Researcher: The target is the sulfurtransferase complex subunit TusB from Methylomonas: MLHLLSQLPLQAEVFARMAPGDDIVLLDATVCGALRGHQDNRLLQQVMARACQVYAMRDMVEAYGLQAGRLLPGVEPIDYAGLVELTVKHPAIHSWC

The starting nanobody is: QVQLVESGGGLVQAGDSLRLSCAASGRTDGIHVSAWFRQAPGKEREFVAAINWSGGSPYYADSVRGRFTISKDNAKNTVNLRMNSLKSEDTAIYYCAALEFVYDESGHIAGIHLYWGQGTQVTVSS

This is the structural model for those sequences.
């Protein structure tokens, strides 16, 4: 399943529903939750430890004034080619408002 | 709903050029990204190129970089793929795709939808 997150704070209940092999895309303000030292880094680390991959939209990271090198290790910046490919890979997509 | 219609495919010789067009209609104001994919016989659909409607540089698969150019015409809601120096391995059905961002009243992304066109055949003979 592909999960879209667009609002902070990240909710532990949402991550509890994610399964191994799921992909997660951070959109809008949630890219800030992937900045090293952010309080939500713990949730991202836990879900990646359960074999989920976390992505952050590169242009949104840049729009919030963040540098890709400041992202939590394991979070991968992606461009829109990557987002389209993720939407093709996963038949089920869920947006968590 | 968004409808996508591709045009411009055909039979050409290796080294030739073609221009594909993708016309979007319906509720198009939420389209954030347009892309081209292709599928050769017996292969999986693969990414070719993408462009962001809000700006930024286009994106290309390595196999087409330098030969293909994606562009948009905002006034016509059309995305074009100019294909130069075509090779036999470029033979495929080319699909237009669009990502719609759905926004809530606060302007936050509340969802995305992926739309596909019907495809247009490009055949490159040696």

Modeller: Every gain, loss or lack of change described here, like every structure, is computed rather than measured.

Researcher: Numbering sequentially along each chain, the first nanobody edit is p.Ala110Val, where the CDR3 alanine grazes target Ser95 and Cys97. What happens?

Modeller: Predicted affinity is about the same, so alanine stays. Valine touches Cys97 and makes a backbone hydrogen bond to Ser95, without evident benefit.

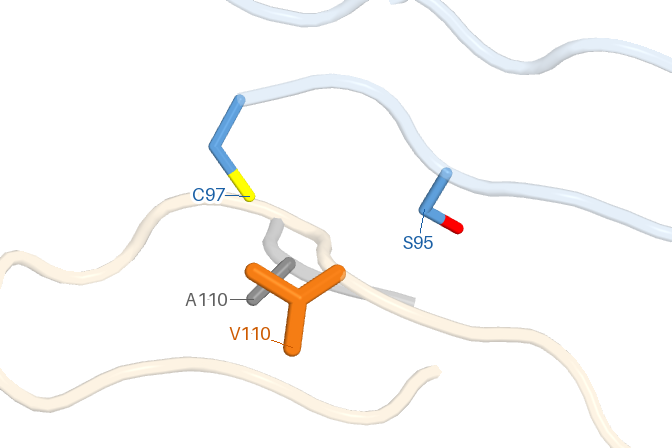
The p.Ala110Val edit, old side chain gray and new orange, with target Ser95 and Cys97 in blue. The close-ups each come from a single predicted structure, whose polar contacts are dashed; the discussion ignores those that don't recur across predictions.

Researcher: His108 in CDR3 rests against target Gln7. What about p.His108Arg?

Modeller: The predicted effect is neutral, and the edit is left out. Arginine adds a hydrogen bond to Gln7, while binder Trp116 loses contact with target Val88, possibly offsetting it.

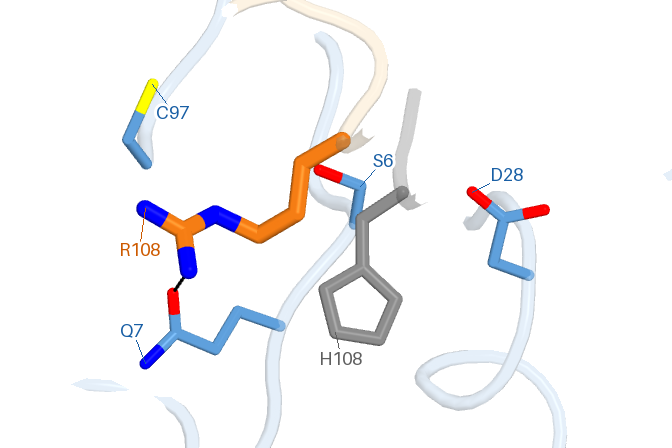
The p.His108Arg edit with target Gln7 and Asp28.

Researcher: And p.Leu114Arg, where the CDR3 leucine meets target Thr87?

Modeller: Predicted binding is weaker, so leucine stays. No reliable pose emerges, but a long, charged side chain may fit poorly against this helix.

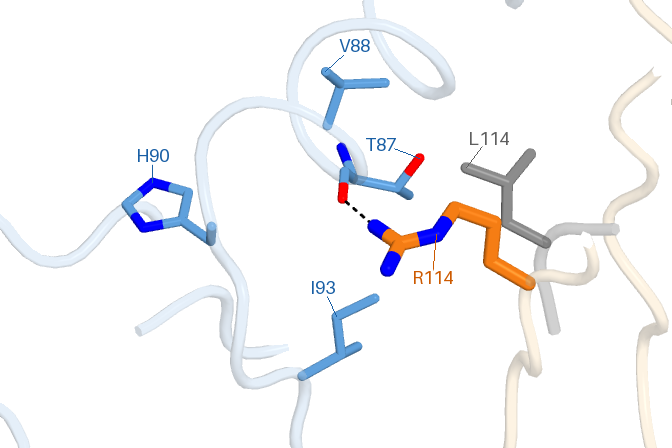
The p.Leu114Arg edit with target Thr87 and Val88.

Researcher: Leu99 in CDR3 lies against target Leu83 and Val84. How does p.Leu99Phe fare?

Modeller: It is expected to hurt and is dropped. The binding geometry is uncertain; phenylalanine is still hydrophobic, so its bulk or rigidity may be the problem.

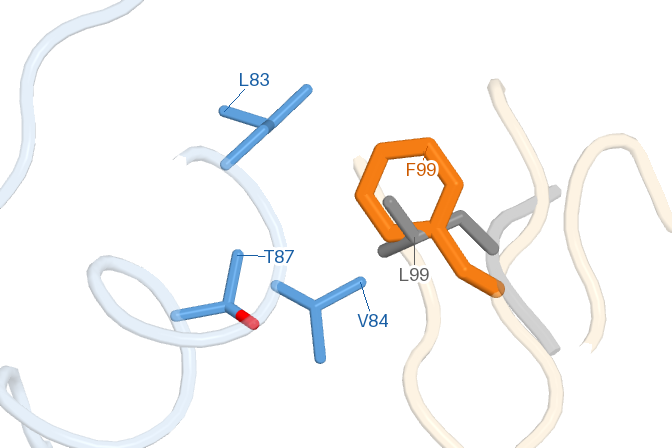
The p.Leu99Phe edit with target Leu83 and Val84.

Researcher: The next candidate pairs p.Val33Leu in CDR1 with p.Phe101Tyr in CDR3. Both original residues touch target Tyr80, and Phe101 also meets target Leu83.

Modeller: Predicted affinity falls sharply, and neither is kept. The complex cannot be modelled confidently. Extra bulk or a buried hydroxyl could be responsible, but the two effects cannot be separated.

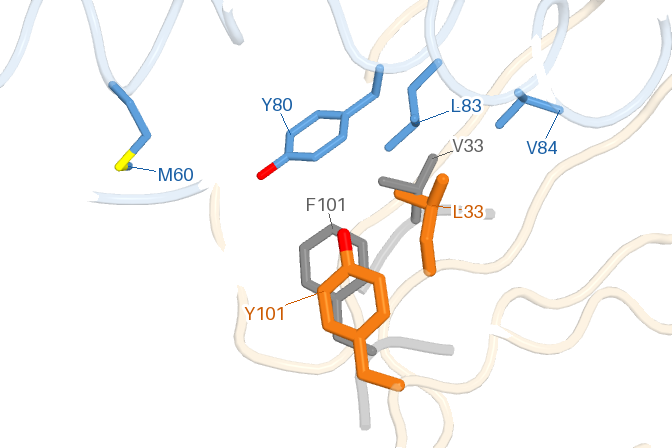
The p.Val33Leu and p.Phe101Tyr edits with target Tyr80, Leu83 and Val84.

Researcher: What of p.Phe101Asn with p.Gly111Ala? In CDR3, the phenylalanine contacts target Tyr80 and Leu83, while the glycine skims target Ser95.

Modeller: This is a far poorer predicted binder, so both are dropped. There is no dependable pose. Losing the aromatic ring is a plausible cause, though alanine might also restrict the loop.

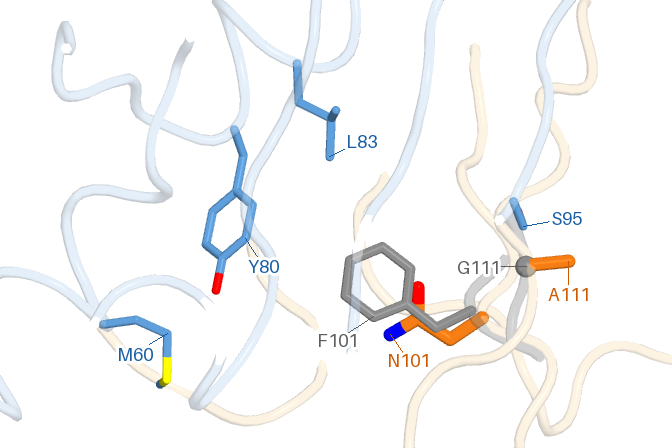
The p.Phe101Asn and p.Gly111Ala edits with target Tyr80, Leu83 and Ser95.

Researcher: Ile112 in CDR3 touches Leu4 on a target strand and Leu83 on a target helix. What does p.Ile112Gln do?

Modeller: Predicted binding is much weaker, and isoleucine stays. The nanobody's placement is unresolved, but a polar amide between two leucines would probably shed water without finding hydrogen-bond partners.

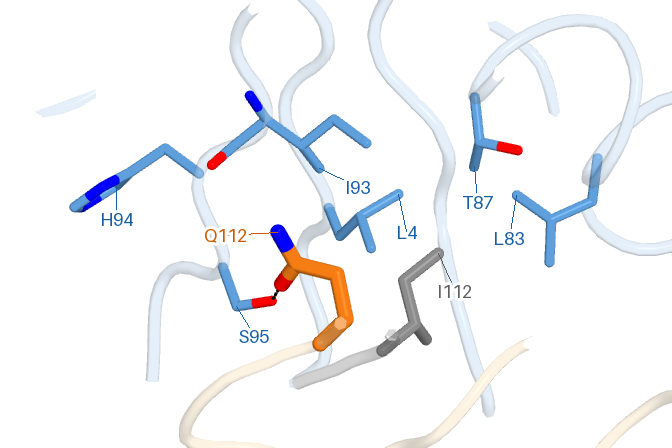
The p.Ile112Gln edit with target Leu4 and Leu83.

Researcher: His32 in CDR1 leans on target Tyr80 and hydrogen-bonds to it. What follows from p.His32Thr?

Modeller: Predicted affinity hardly moves, so histidine remains. Threonine makes no lasting target contact, suggesting that histidine's interactions contribute little overall.

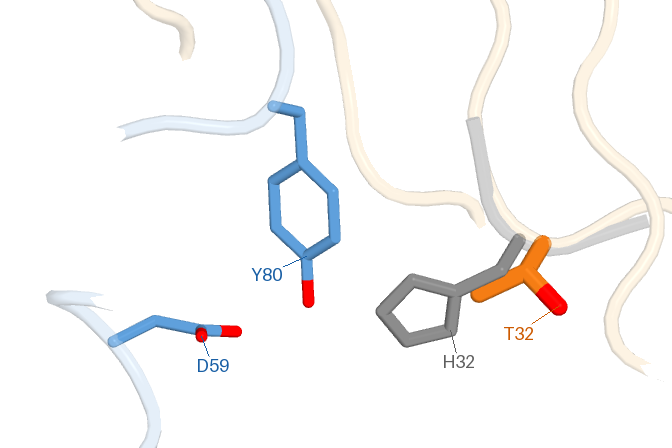
The p.His32Thr edit with target Asp59 and Tyr80.

Researcher: And p.Phe101Arg alone, replacing the ring against target Tyr80 and Leu83?

Modeller: The predicted effect is strongly negative, leaving the starting nanobody as the best design so far. No trustworthy pose results. Every candidate replacing Phe101 fares badly, consistent with this patch preferring a wholly nonpolar ring, although only this one isolates the position.

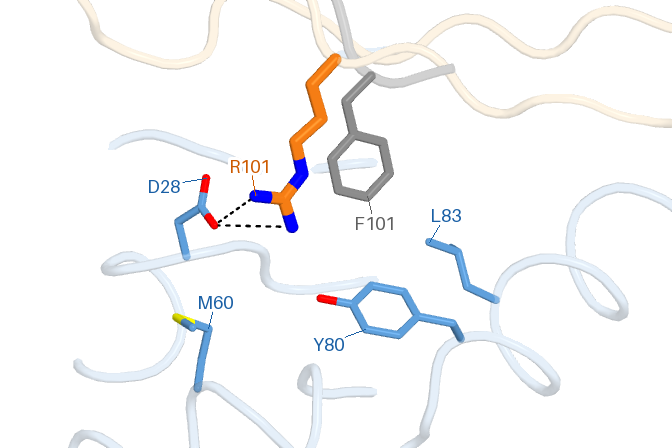
The p.Phe101Arg edit with target Met60, Tyr80 and Leu83.

Researcher: Asn52 in CDR2 just brushes target Tyr80. What about p.Asn52Glu?

Modeller: Predicted affinity rises, making this the best design so far. Glutamate settles against Tyr80, perhaps thanks to its longer reach. Binder Ala50 gains contact with target Ala81, and binder Ile112 with target Thr87, while binder Phe37 loses target Glu85.

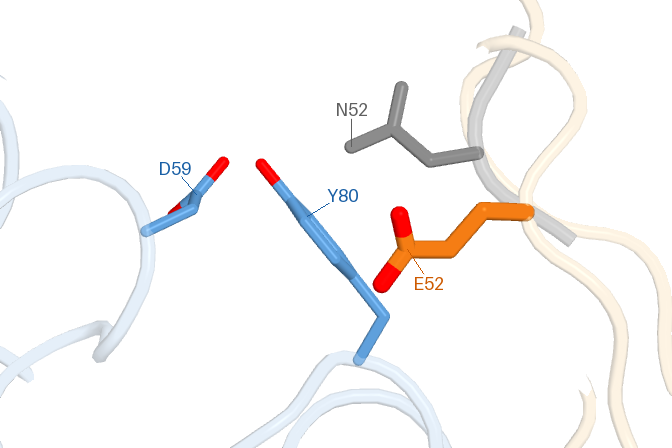
The p.Asn52Glu edit with target Asp59 and Tyr80.

Researcher: With Glu52 carried forward, how does p.His108Tyr do, replacing the histidine against target Gln7?

Modeller: It gives a poorer predicted binder and is dropped. Tyrosine touches target Gln7 and Asp28, and binder Leu99 reaches target Thr87. These added contacts do not explain the loss.

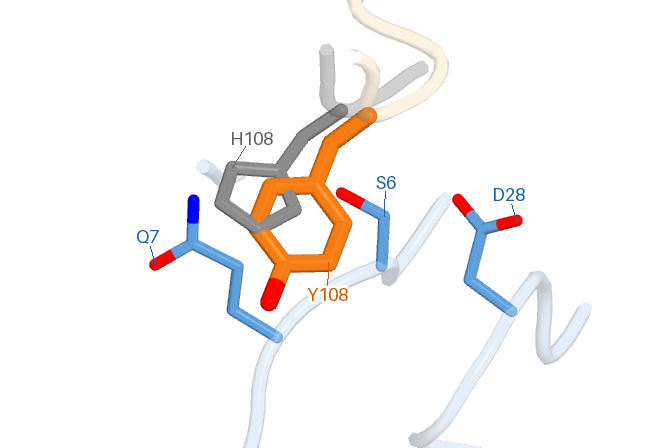
The p.His108Tyr edit with target Gln7 and Asp28.

Researcher: Binder Gly111 now lightly touches target Leu4 and Ser95. What does p.Gly111Asp change?

Modeller: Predicted binding is essentially unchanged, so glycine stays. Aspartate only grazes Ser95, and binder Leu99 again reaches target Thr87. The charge is probably tolerated because it is scarcely buried in the interface.

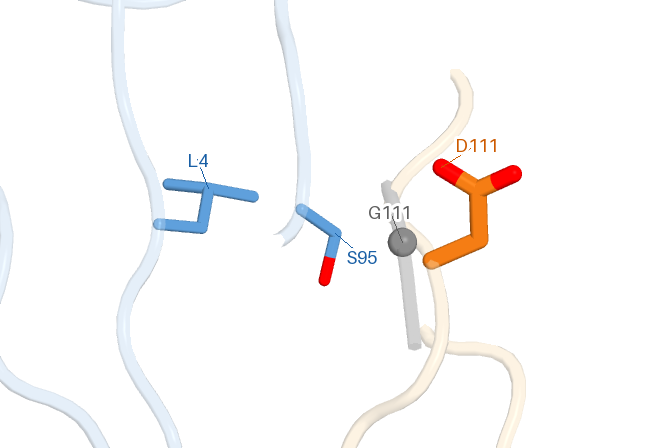
The p.Gly111Asp edit with target Leu4 and Ser95.

Researcher: What about p.His108Trp, at the histidine beside target Gln7?

Modeller: Predicted affinity falls steeply, and the edit is discarded. Tryptophan contacts target Ser6 and Gln7, and binder Leu99 meets target Thr87. Taken with tyrosine, this suggests that larger aromatic rings suit this polar loop poorly, though the contacts show no clear cause.

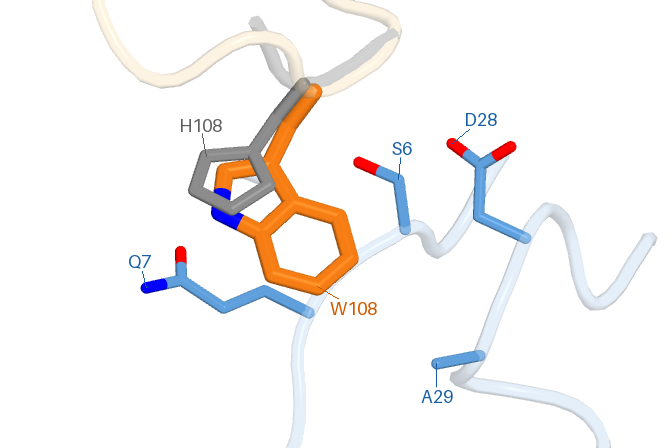
The p.His108Trp edit with target Ser6 and Gln7.

Researcher: Next come p.Ser57Asn and p.His108Arg together. Ser57 in CDR2 has no stable target contact, and His108 lies on target Gln7.

Modeller: The pair is expected to help, and both enter the best design so far. Asn57 makes no lasting contact, while Arg108 touches and hydrogen-bonds to Gln7, as suits a flexible polar side chain. Yet arginine alone is neutral in the starting design, which lacks Glu52, so neither edit can take the credit.

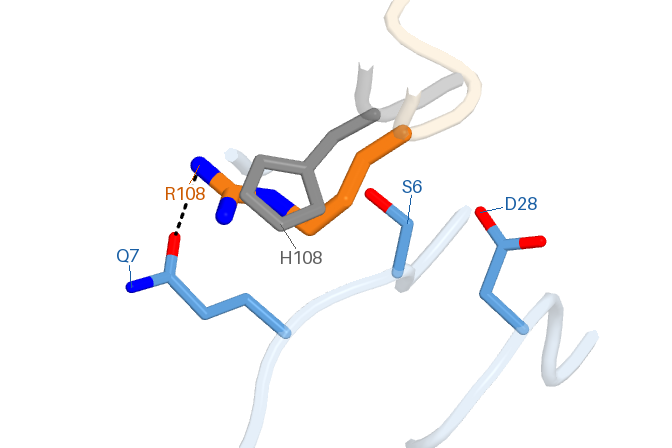
The p.His108Arg edit with target Ser6, Gln7 and Asp28.

Researcher: Ile109 in CDR3 nestles against target Leu27 and Asp28, and its backbone hydrogen-bonds to target Ser6 and Asp28. How does p.Ile109Trp fare?

Modeller: The predicted effect is negative, so isoleucine stays. Tryptophan spreads across target Leu4, Ser6, Leu27, Ser95 and Cys97, and binder Leu99 gains target Thr87. However, those backbone bonds vanish, as does one that binder Ala110 by now makes to Ser95. The large ring probably displaces the loop.

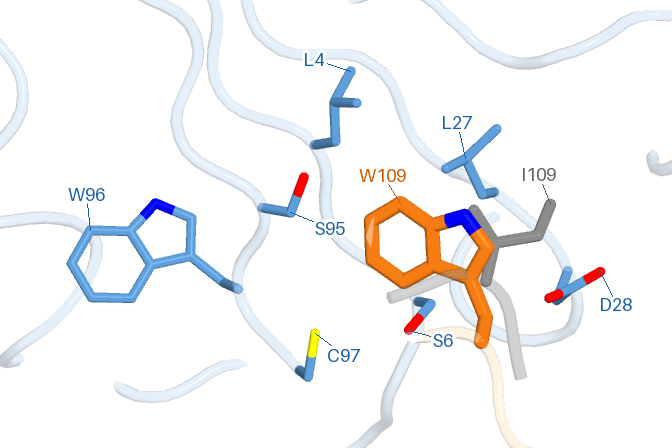
The p.Ile109Trp edit with target Ser6, Leu27, Asp28 and Ser95.

Researcher: Binder His32 at this stage only skims target Tyr80. What does p.His32Ile do?

Modeller: Predicted binding is stronger, and the edit joins the best design so far. Isoleucine sits against Tyr80, and binder Leu99 gains target Thr87. Being larger and more hydrophobic than threonine, it may cover ring surface that threonine cannot.

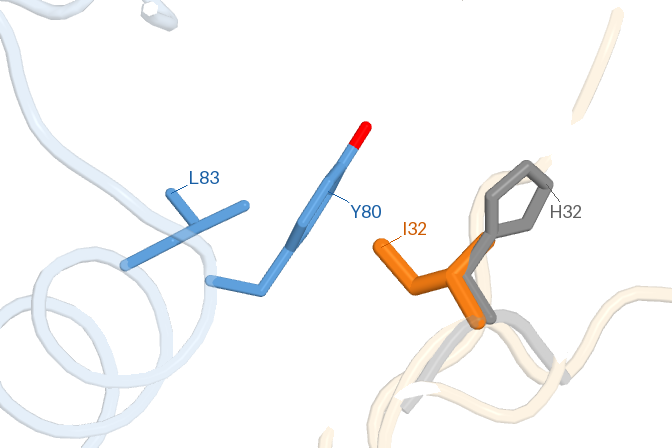
The p.His32Ile edit with target Tyr80 and Leu83.

Researcher: And p.Tyr59Asp with p.Ile112Glu? Tyr59 in CDR2 contacts target Asp79 and Ala81, while Ile112 meets target Leu4, Leu83, Thr87 and Ile93.

Modeller: This candidate is a much poorer predicted binder, and neither edit is kept. Binder Asp59 retains Ala81 but puts negative charge near Asp79. Glu112 hydrogen-bonds to target Ser95 and keeps Leu4 and Ile93, but loses Leu83 and Thr87. Binder Phe101 also loses target Met60 and Tyr80, and binder Ile109 its backbone bond to target Asp28. Repulsion and charge burial could both contribute.

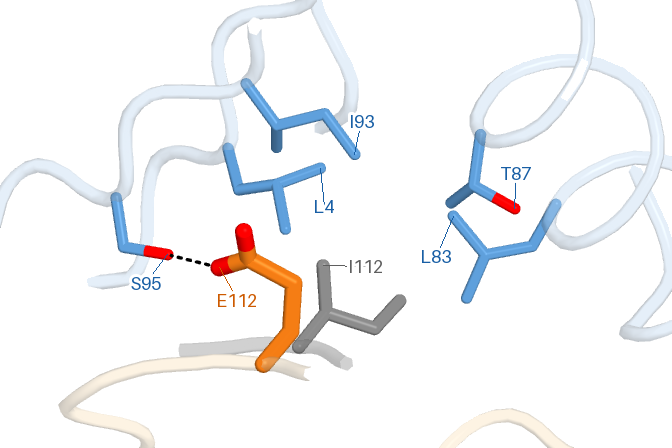
The p.Ile112Glu edit with target Leu4, Leu83, Ile93 and Ser95.

Researcher: Which design is best overall?

Modeller: The one carrying p.His32Ile, p.Asn52Glu, p.Ser57Asn and p.His108Arg, a far better predicted binder than the start, with a confidently modelled interface: QVQLVESGGGLVQAGDSLRLSCAASGRTDGIIVSAWFRQAPGKEREFVAAIEWSGGNPYYADSVRGRFTISKDNAKNTVNLRMNSLKSEDTAIYYCAALEFVYDESGRIAGIHLYWGQGTQVTVSS

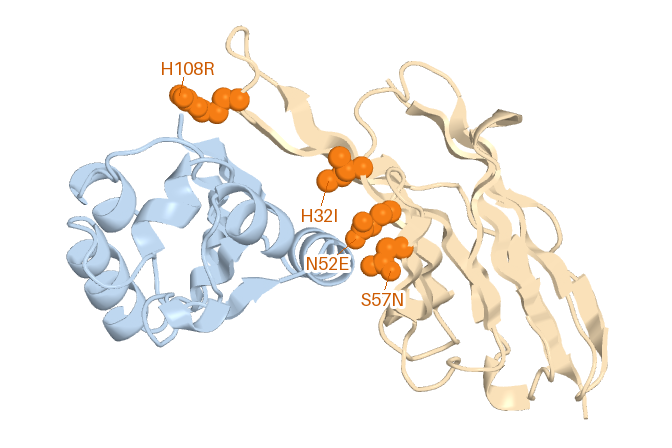
The final complex, target pale blue and binder pale orange, with side chains that differ from the start as orange spheres.

Researcher: What does this target want from a binder?

Modeller: The predictions favor closely fitted, mostly hydrophobic coverage of the target helix from Tyr80 to Val88. Binder Ile32, Val33, Glu52 and Phe101 gather around target Tyr80, while framework Phe37, Phe47 and Trp116 line the helix. In CDR3, the preference is for phenylalanine at 101 and aliphatic side chains at 99, 112 and 114. Isoleucine is favored at 109, where the binder backbone bonds to target Ser6 and Asp28, beside binder Ala110's bond to target Ser95. Position 108 accepts histidine or arginine, though arginine is not among the final model's steady contacts.

The predictions disfavor polar or charged replacements at binder 101, 112 and 114, larger aromatic rings at 99, 108 and 109, and possibly negative charge near target Asp79. Extra contacts alone do not ensure stronger predicted binding, especially when backbone hydrogen bonds are lost in exchange.